Interviewer: The target is a putative adenine-specific methylase: MSVHFSSKTDNWYTPQYIIDDVCEAYGLGWFELDACASKENAKADIFYTKEDNGLTKNWSAYDSVWCNPPYGREIGKWIKKAYEESLKGAWVCMLIPSRTDTKWWHDYVMKGDITFIKGRIKFGGSKNSAPFPSALVVFDKNKMENN

The starting minibinder is: MKKLKRGKMNPFSIKFLKNFFEKFQEIKEKFENKDDKAQKILEELVKEYKKFKKEMLEIFRNGTEEEKEEAKKKAIELMEKAIKLAQ

Predicted starting complex, target first:
């Protein structure tokens, strides 16, 4: 089981209905950028692959950004990146595990608009529902309360 | 001197859009440290750019070949304007 969380090429392909639900809830027509994708699963016409490394890119060139990051050791870097890009004007929605006990949850996720997903997601490319609960977080500079 | 020869056939493509959006953002960030008059000019340029970015994405998804060619021409003109303002 550790392979599912720590070392595999966690291609937890986002089901399309999650994208559709977020777009409807927030009044988006589409996402302009998928910051962490493969060609087979990208949720925007413009995307960065693993080889591109979205952590090194300027997401604030885009008005709406989807990010389903790798769920391993580096997830905190991706969450910090998304938060920082949102301060520069990007609207960023991430799909992440609900690990409310982590430092990155308290340092960054708590500053965003959090939606907890009921049930376990059946990600594309997997036979079974994920072995972890999931949340959406939206980082939007114009709605984040600094108090 | 190169006039977008980097793009080769330079079609209205994902790569073209990506390069255009990212380059414009780089120019905008360089320009933000300039004086107040420059900031006003930048604000007008950014407004034009944001409206055009939405049009480019719509044209990419649903546009005709004629619309795509016109959008490419407008993108080049806007980038040349931005570069000139940034010196």
């Amino acid at each position: 089981m550790s392979v599912h969380f720590s070392s595999k090429t966690d291609n937890w392909y986002t089901p399309q209905y999650i994208i559709d639900d977020v777009c409807e809830a927030y009044g988006l027509g589409w996402f302009e950028l998928d910051a962490c994708a493969s060609k087979e699963n990208a949720k925007a016409d413009i995307f960065y692959t693993k080889e591109d490394n979205g952590l090194t890119k300027n997401w604030s060139a885009y008005d709406s950004v989807w990010c389903n990051p790798p769920y391993g050791r580096e997830i905190g870097k991706w969450i910090k990146k998304a938060y920082e890009e949102s301060l520069k004007g990007a609207w960023v929605c991430m799909l992440i595990p609900s690990r409310t006990d982590t430092k990155w949850w308290h340092d960054y996720v708590m500053k965003g608009d959090i939606t907890f997903i009921k049930g376990r997601i059946k990600f594309g490319g997997s036979k079974n529902s994920a072995p972890f609960p999931s949340a959406l977080v939206v980082f939007d500079k114009n709605k984040m309360e600094n108090n | 001197m190169k006039k977008l020869k980097r793009g080769k056939m330079n079609p209205f493509s994902i790569k073209f859009l990506k390069n255009f959006f990212e380059k414009f953002q780089e120019i905008k960030e360089k320009f933000e440290n300039k004086d107040d008059k420059a900031q006003k000019i930048l604000e007008e340029l950014v407004k034009e750019y944001k409206k055009f970015k939405k049009e480019m994405l719509e044209i990419f998804r649903n546009g005709t070949e004629e619309e795509k060619e016109e959008a490419k021409k407008k993108a080049i003109e806007l980038m040349e304007k931005a570069i000139k303002l940034a010196q």

Designer: All the structures and binding effects discussed here are computed predictions, not measurements.

Interviewer: What happens when the binder takes K8P, K18Q and V46A?

Designer: Predicted binding is reduced. Binder K18, in helix 1, originally rests against target I46 and Y48, while binder K8 and V46 have no lasting contact with the target. The mutant cannot be placed reliably, and no single change can be blamed. The starting design remains the parent, the best design so far.

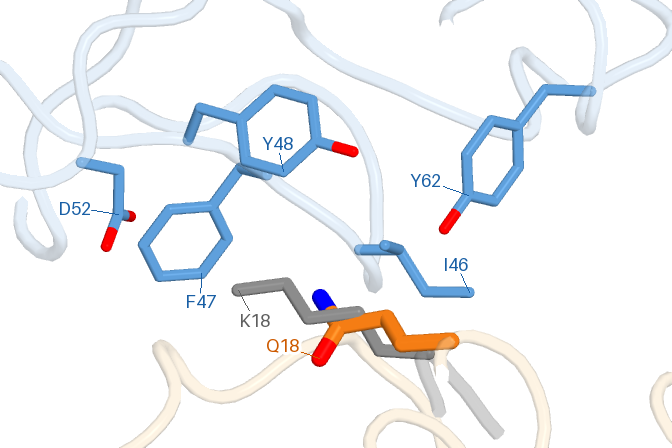
K18Q is overlaid on the parent's pose near target I46 and Y48, with the old side chain gray, the new one orange and target residues blue. In every panel, a dashed line is a polar contact in that particular model; the description keeps to bonds found in a majority of the models.

Interviewer: What about Q25H alone?

Designer: It scores below the parent and is dropped. Binder Q25, in helix 1, hydrogen-bonds to target S60 and lies against S60 and A61. With histidine there is no dependable model of the complex, so its contacts are unknown.

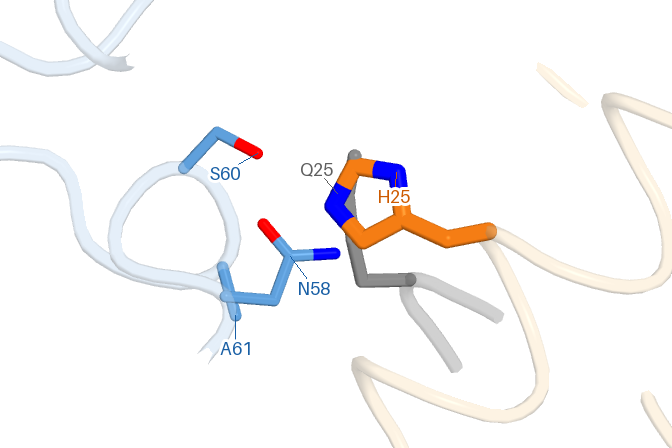
Q25H is overlaid on the parent's pose beside target N58, S60 and A61.

Interviewer: And L4K, K18Q and Q25H together?

Designer: Predicted binding is improved, and this mutant becomes the parent. Binder H25 keeps the glutamine's contacts and adds a hydrogen bond to the backbone of target S60. Binder Q18 stays against target I46 but leaves Y48, and binder K53 gains packing against target E32. Position 4, in a binder loop, makes no steady contact before or after. Since K18Q and Q25H each appeared in a lower-scoring mutant, the combination seems to matter, though the contacts don't show why.

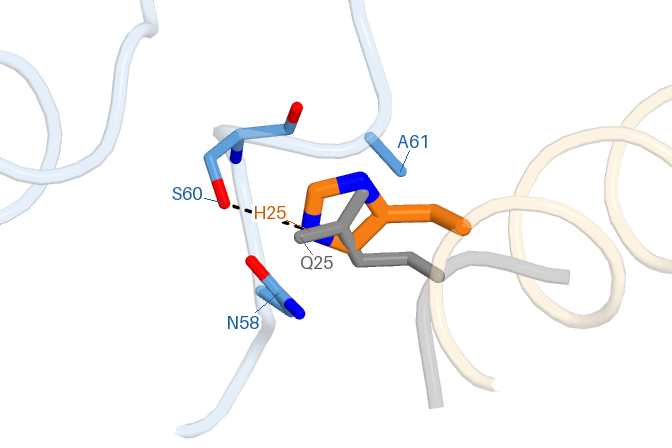
Q25H is shown with target N58, S60 and A61.

Interviewer: How does K53V fare?

Designer: It is expected to be a far weaker binder, so the parent stays. From helix 2, binder K53 forms salt bridges with target E32 and D63 and hydrogen-bonds to the backbone of A61. The mutant has no reliable pose, probably because valine has neither the reach nor the charge to engage those acids.

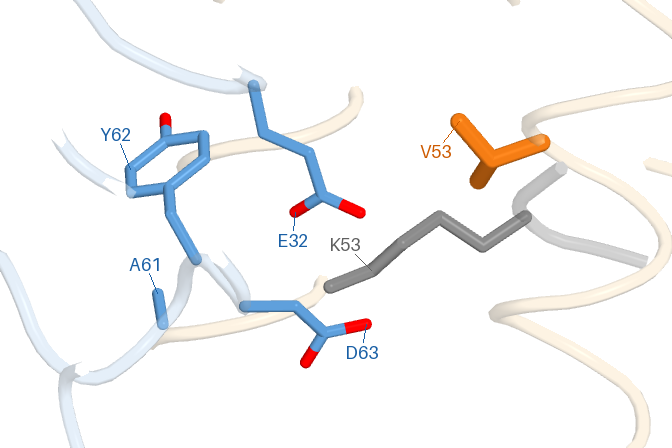
K53V is superimposed on the parent's pose near target E32, A61 and D63.

Interviewer: What do H25N, Y49V and F60Y do?

Designer: They greatly reduce predicted binding and are not kept. In the parent, H25 hydrogen-bonds to target S60, while on helix 2 binder Y49 grazes target A61 and binder F60 leans on target D45. Asparagine may be unable to reproduce histidine's fit, but the mutant's placement is uncertain and the effects cannot be separated.

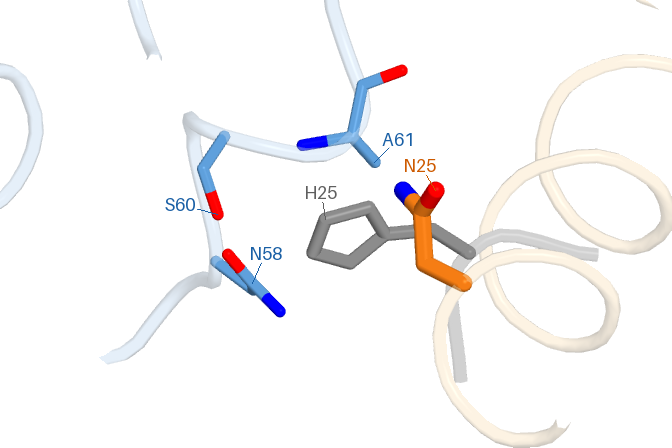
H25N is laid over the parent's pose beside target N58, S60 and A61.

Interviewer: What does R61Y give?

Designer: It scores above the parent and is carried forward. Binder R61, in helix 2, lay against target W30 and formed a salt bridge with D45. Tyrosine packs against both and hydrogen-bonds to D45. An aromatic ring tipped with a hydroxyl plausibly suits a tryptophan next to an acid. The gain comes even though binder F60 loses target D45, and binder K53 loses its packing on target E32 and its bond to the A61 backbone.

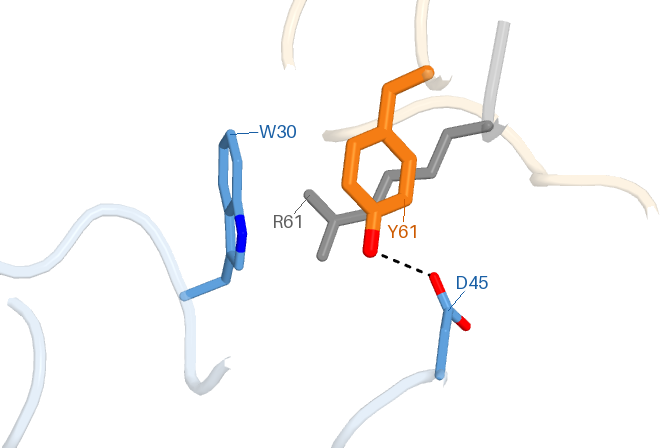
R61Y is shown with target W30 and D45.

Interviewer: Suppose the changes are Q18G, F21D and K53R.

Designer: That mutant is far inferior by the score and is discarded. Binder F21, in helix 1, nestles against target E32, I46 and Y62, and binder Q18 also touches I46. Aspartate would put a negative charge beside target E32, glycine could loosen the helix, and arginine might alter the geometry of the lysine's salt bridges. Without a trustworthy pose, these remain possibilities.

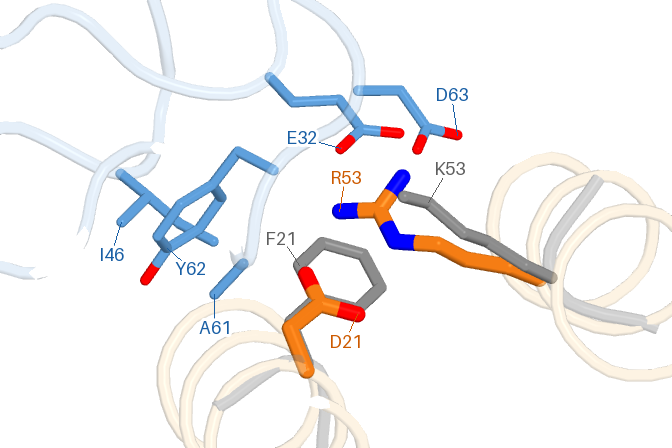
F21D and K53R are overlaid on the parent's pose near target E32, I46, Y62 and D63.

Interviewer: How about I14M, F21Y and Y61L?

Designer: The mutant is predicted to bind much more weakly, and the parent stands. Binder I14, in helix 1, touches target D45, as does binder Y61. Leucine cannot supply Y61's hydrogen bond, and an added hydroxyl at binder position 21 may fit poorly. No reliable complex emerges to distinguish these ideas.

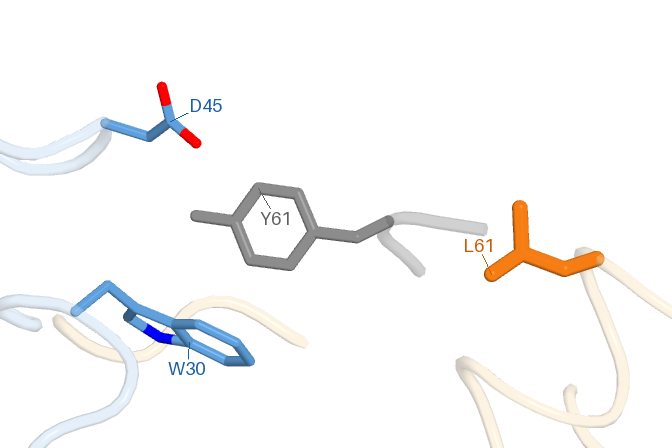
Y61L is superimposed on the parent's pose beside target W30 and D45.

Interviewer: And I14L, E22A and K28H?

Designer: This scores far below the parent and is set aside. Binder E22, in helix 1, hydrogen-bonds to target Y48 and Y62, which alanine's side chain cannot do. That is a plausible cause, since binder K28 only brushes target S60, but the change at 14 may contribute, and the new contacts are unresolved.

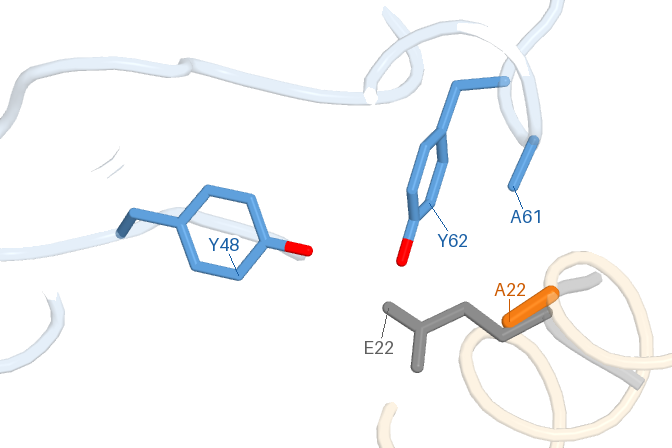
E22A is laid over the parent's pose near target Y48 and Y62.

Interviewer: What comes of I14Y, Q18V and E58M?

Designer: Predicted binding is sharply reduced, so none is retained. In the parent, I14 meets target D45, Q18 meets target I46, and E58 hardly reaches target W30. Tyrosine might crowd its site, and valine is less favorable in a helix, but the modelled arrangement is too uncertain to confirm either.

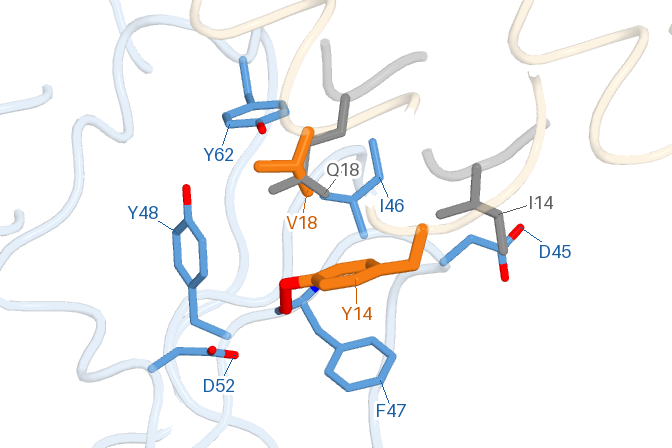
I14Y and Q18V are shown with target D45, I46 and Y48.

Interviewer: What about R6Y, Q18M and E22Q?

Designer: The mutant is expected to be a much weaker binder and is dropped. Binder R6, in a loop, only skims target W30 and K43 through D45, while binder Q18 rests on target I46. Glutamine at 22 can still hydrogen-bond, but without the charge it may hold the target's tyrosine hydroxyls less well. With no settled pose and other changes present, that is only an inference.

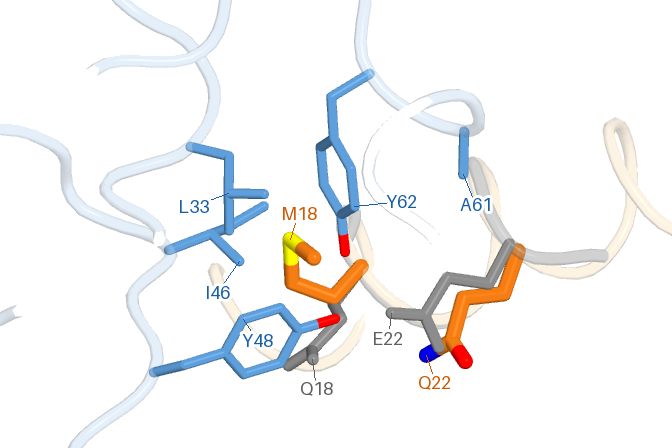
Q18M and E22Q are overlaid on the parent's pose near target I46, Y48 and Y62.

Interviewer: How does F21L do by itself?

Designer: It scores far below the parent, so phenylalanine stays. The ring lies against target E32, I46 and Y62, whereas the leucine mutant finds no convincing placement. This isolated change suggests that hydrophobicity is insufficient here, and that the ring's size or flat shape matters.

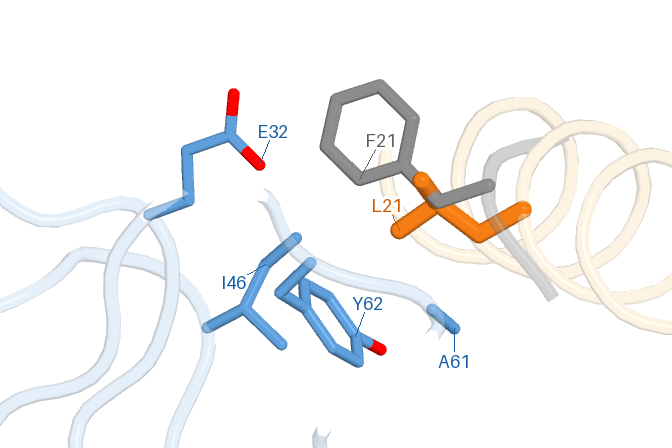
F21L is superimposed on the parent's pose among target E32, I46 and Y62.

Interviewer: And F21V with K53N and L57M?

Designer: Predicted binding is greatly reduced, leaving the parent in place. The binder gives up its ring at 21 and the charge that pairs with target E32 and D63, and also changes L57, which rests on target W30. The new interface is uncertain, but earlier single changes suggest that either of the first two losses could suffice.

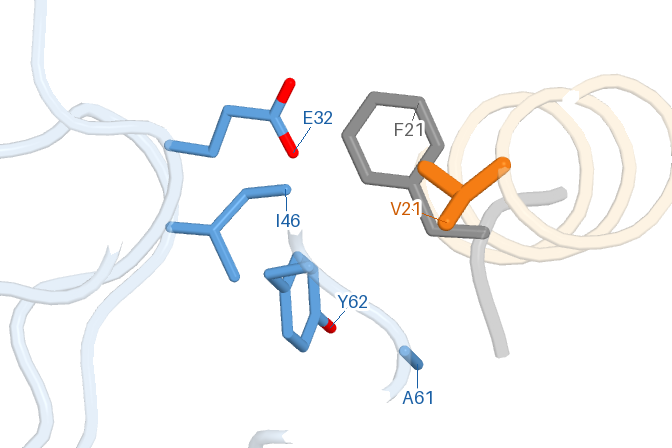
F21V is shown with target E32, I46 and Y62.

Interviewer: What happens with I14A, L57Y and I83A?

Designer: This mutant is predicted to bind more tightly and becomes the parent. Binder Y57, in helix 2, keeps leucine's contact with target W30 and adds packing and a hydrogen bond to E32. Binder A14 still touches target D45, and position 83, in helix 3, has no steady contact either way. Binder Y61 no longer packs against target W30. The new tyrosine is the likeliest contributor, though no mutant isolates it.

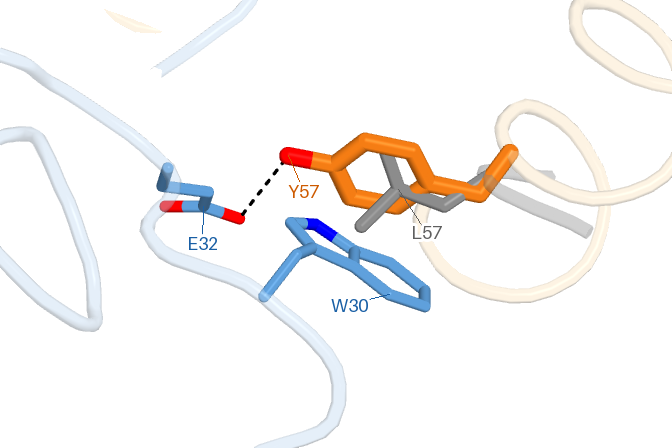
L57Y is shown with target W30 and E32.

Interviewer: How do R6Q, F21N and Y61L fare?

Designer: The mutant is far inferior by the score and is not kept. Binder N21 retains target Y62 but loses I46, and binder L61 merely grazes target D45, where tyrosine made a hydrogen bond. Binder position 6 has no stable contact in either form.

Elsewhere, binder Y57 switches its hydrogen bond from target E32 to D45, and binder L17 settles against target I46. Binder E22 and H25 lose their packing on target Y62 and S60, respectively. Removing the rings seems to shift the wider interface.

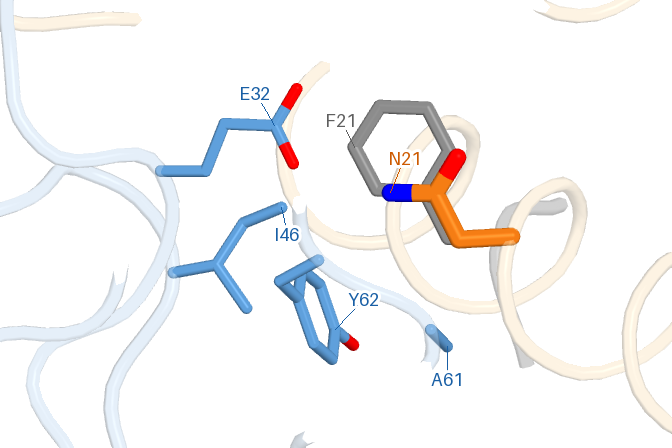
F21N is shown with target E32, I46 and Y62.

Interviewer: What about K8N, L17I and Y61N?

Designer: It is predicted to bind far more weakly, so the parent is retained. Binder K8 and L17 make only glancing contact with target D45 and I46, respectively. Asparagine at 61 is probably too short to preserve tyrosine's hydrogen bond to target D45, but there is no dependable pose to check, and the other changes may matter.

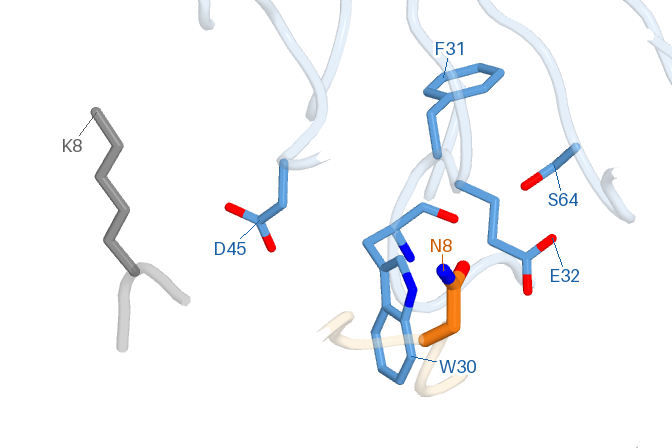
K8N is laid over the parent's pose near target W30, E32 and D45.

Interviewer: And K53H?

Designer: It scores far below the parent and is rejected. Lysine bridges target E32 and D63, while the histidine mutant cannot be positioned with confidence. Histidine is shorter and mostly neutral, so, like valine, it probably cannot replace those salt bridges.

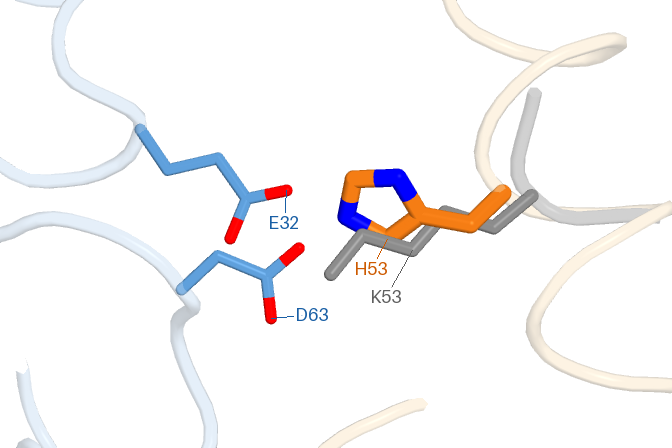
K53H is overlaid on the parent's pose beside target E32 and D63.

Interviewer: Which design is best overall?

Designer: The one carrying L4K, I14A, K18Q, Q25H, L57Y, R61Y and I83A. It scores far above the starting design, and its interface is predicted with confidence.

Its sequence is: MKKKKRGKMNPFSAKFLQNFFEKFHEIKEKFENKDDKAQKILEELVKEYKKFKKEMYEIFYNGTEEEKEEAKKKAIELMEKAAKLAQ

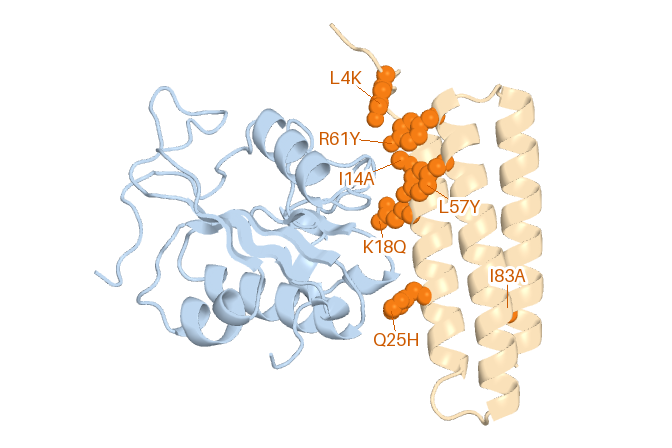
The whole final complex is shown with the target pale blue, the binder pale orange and side chains that differ from the start as orange spheres.

Interviewer: What does this target want from a binder?

Designer: On binder helix 1, the predictions favor phenylalanine at 21 against target I46 and Y62, and glutamate at 22 hydrogen-bonding to target Y48 and Y62. Binder Q18 lies on target I46, and binder H25 ends up packed against target N58, S60 and A61, though these two were favored only together and alongside L4K. A small alanine suffices at 14, joining binder M9 against target D45.

On helix 2, they favor lysine at 53 between target E32 and D63, tyrosine at 57 resting on target W30 and hydrogen-bonding to E32, and tyrosine at 61 hydrogen-bonding to target D45. The evidence is clearest for binder positions 21, 53 and 61, where single changes support it. The predictions argue against replacing the ring at 21 with something smaller or putting a short, neutral residue at 53, and, less directly, against removing the acid at 22 or shortening the side chain at 61.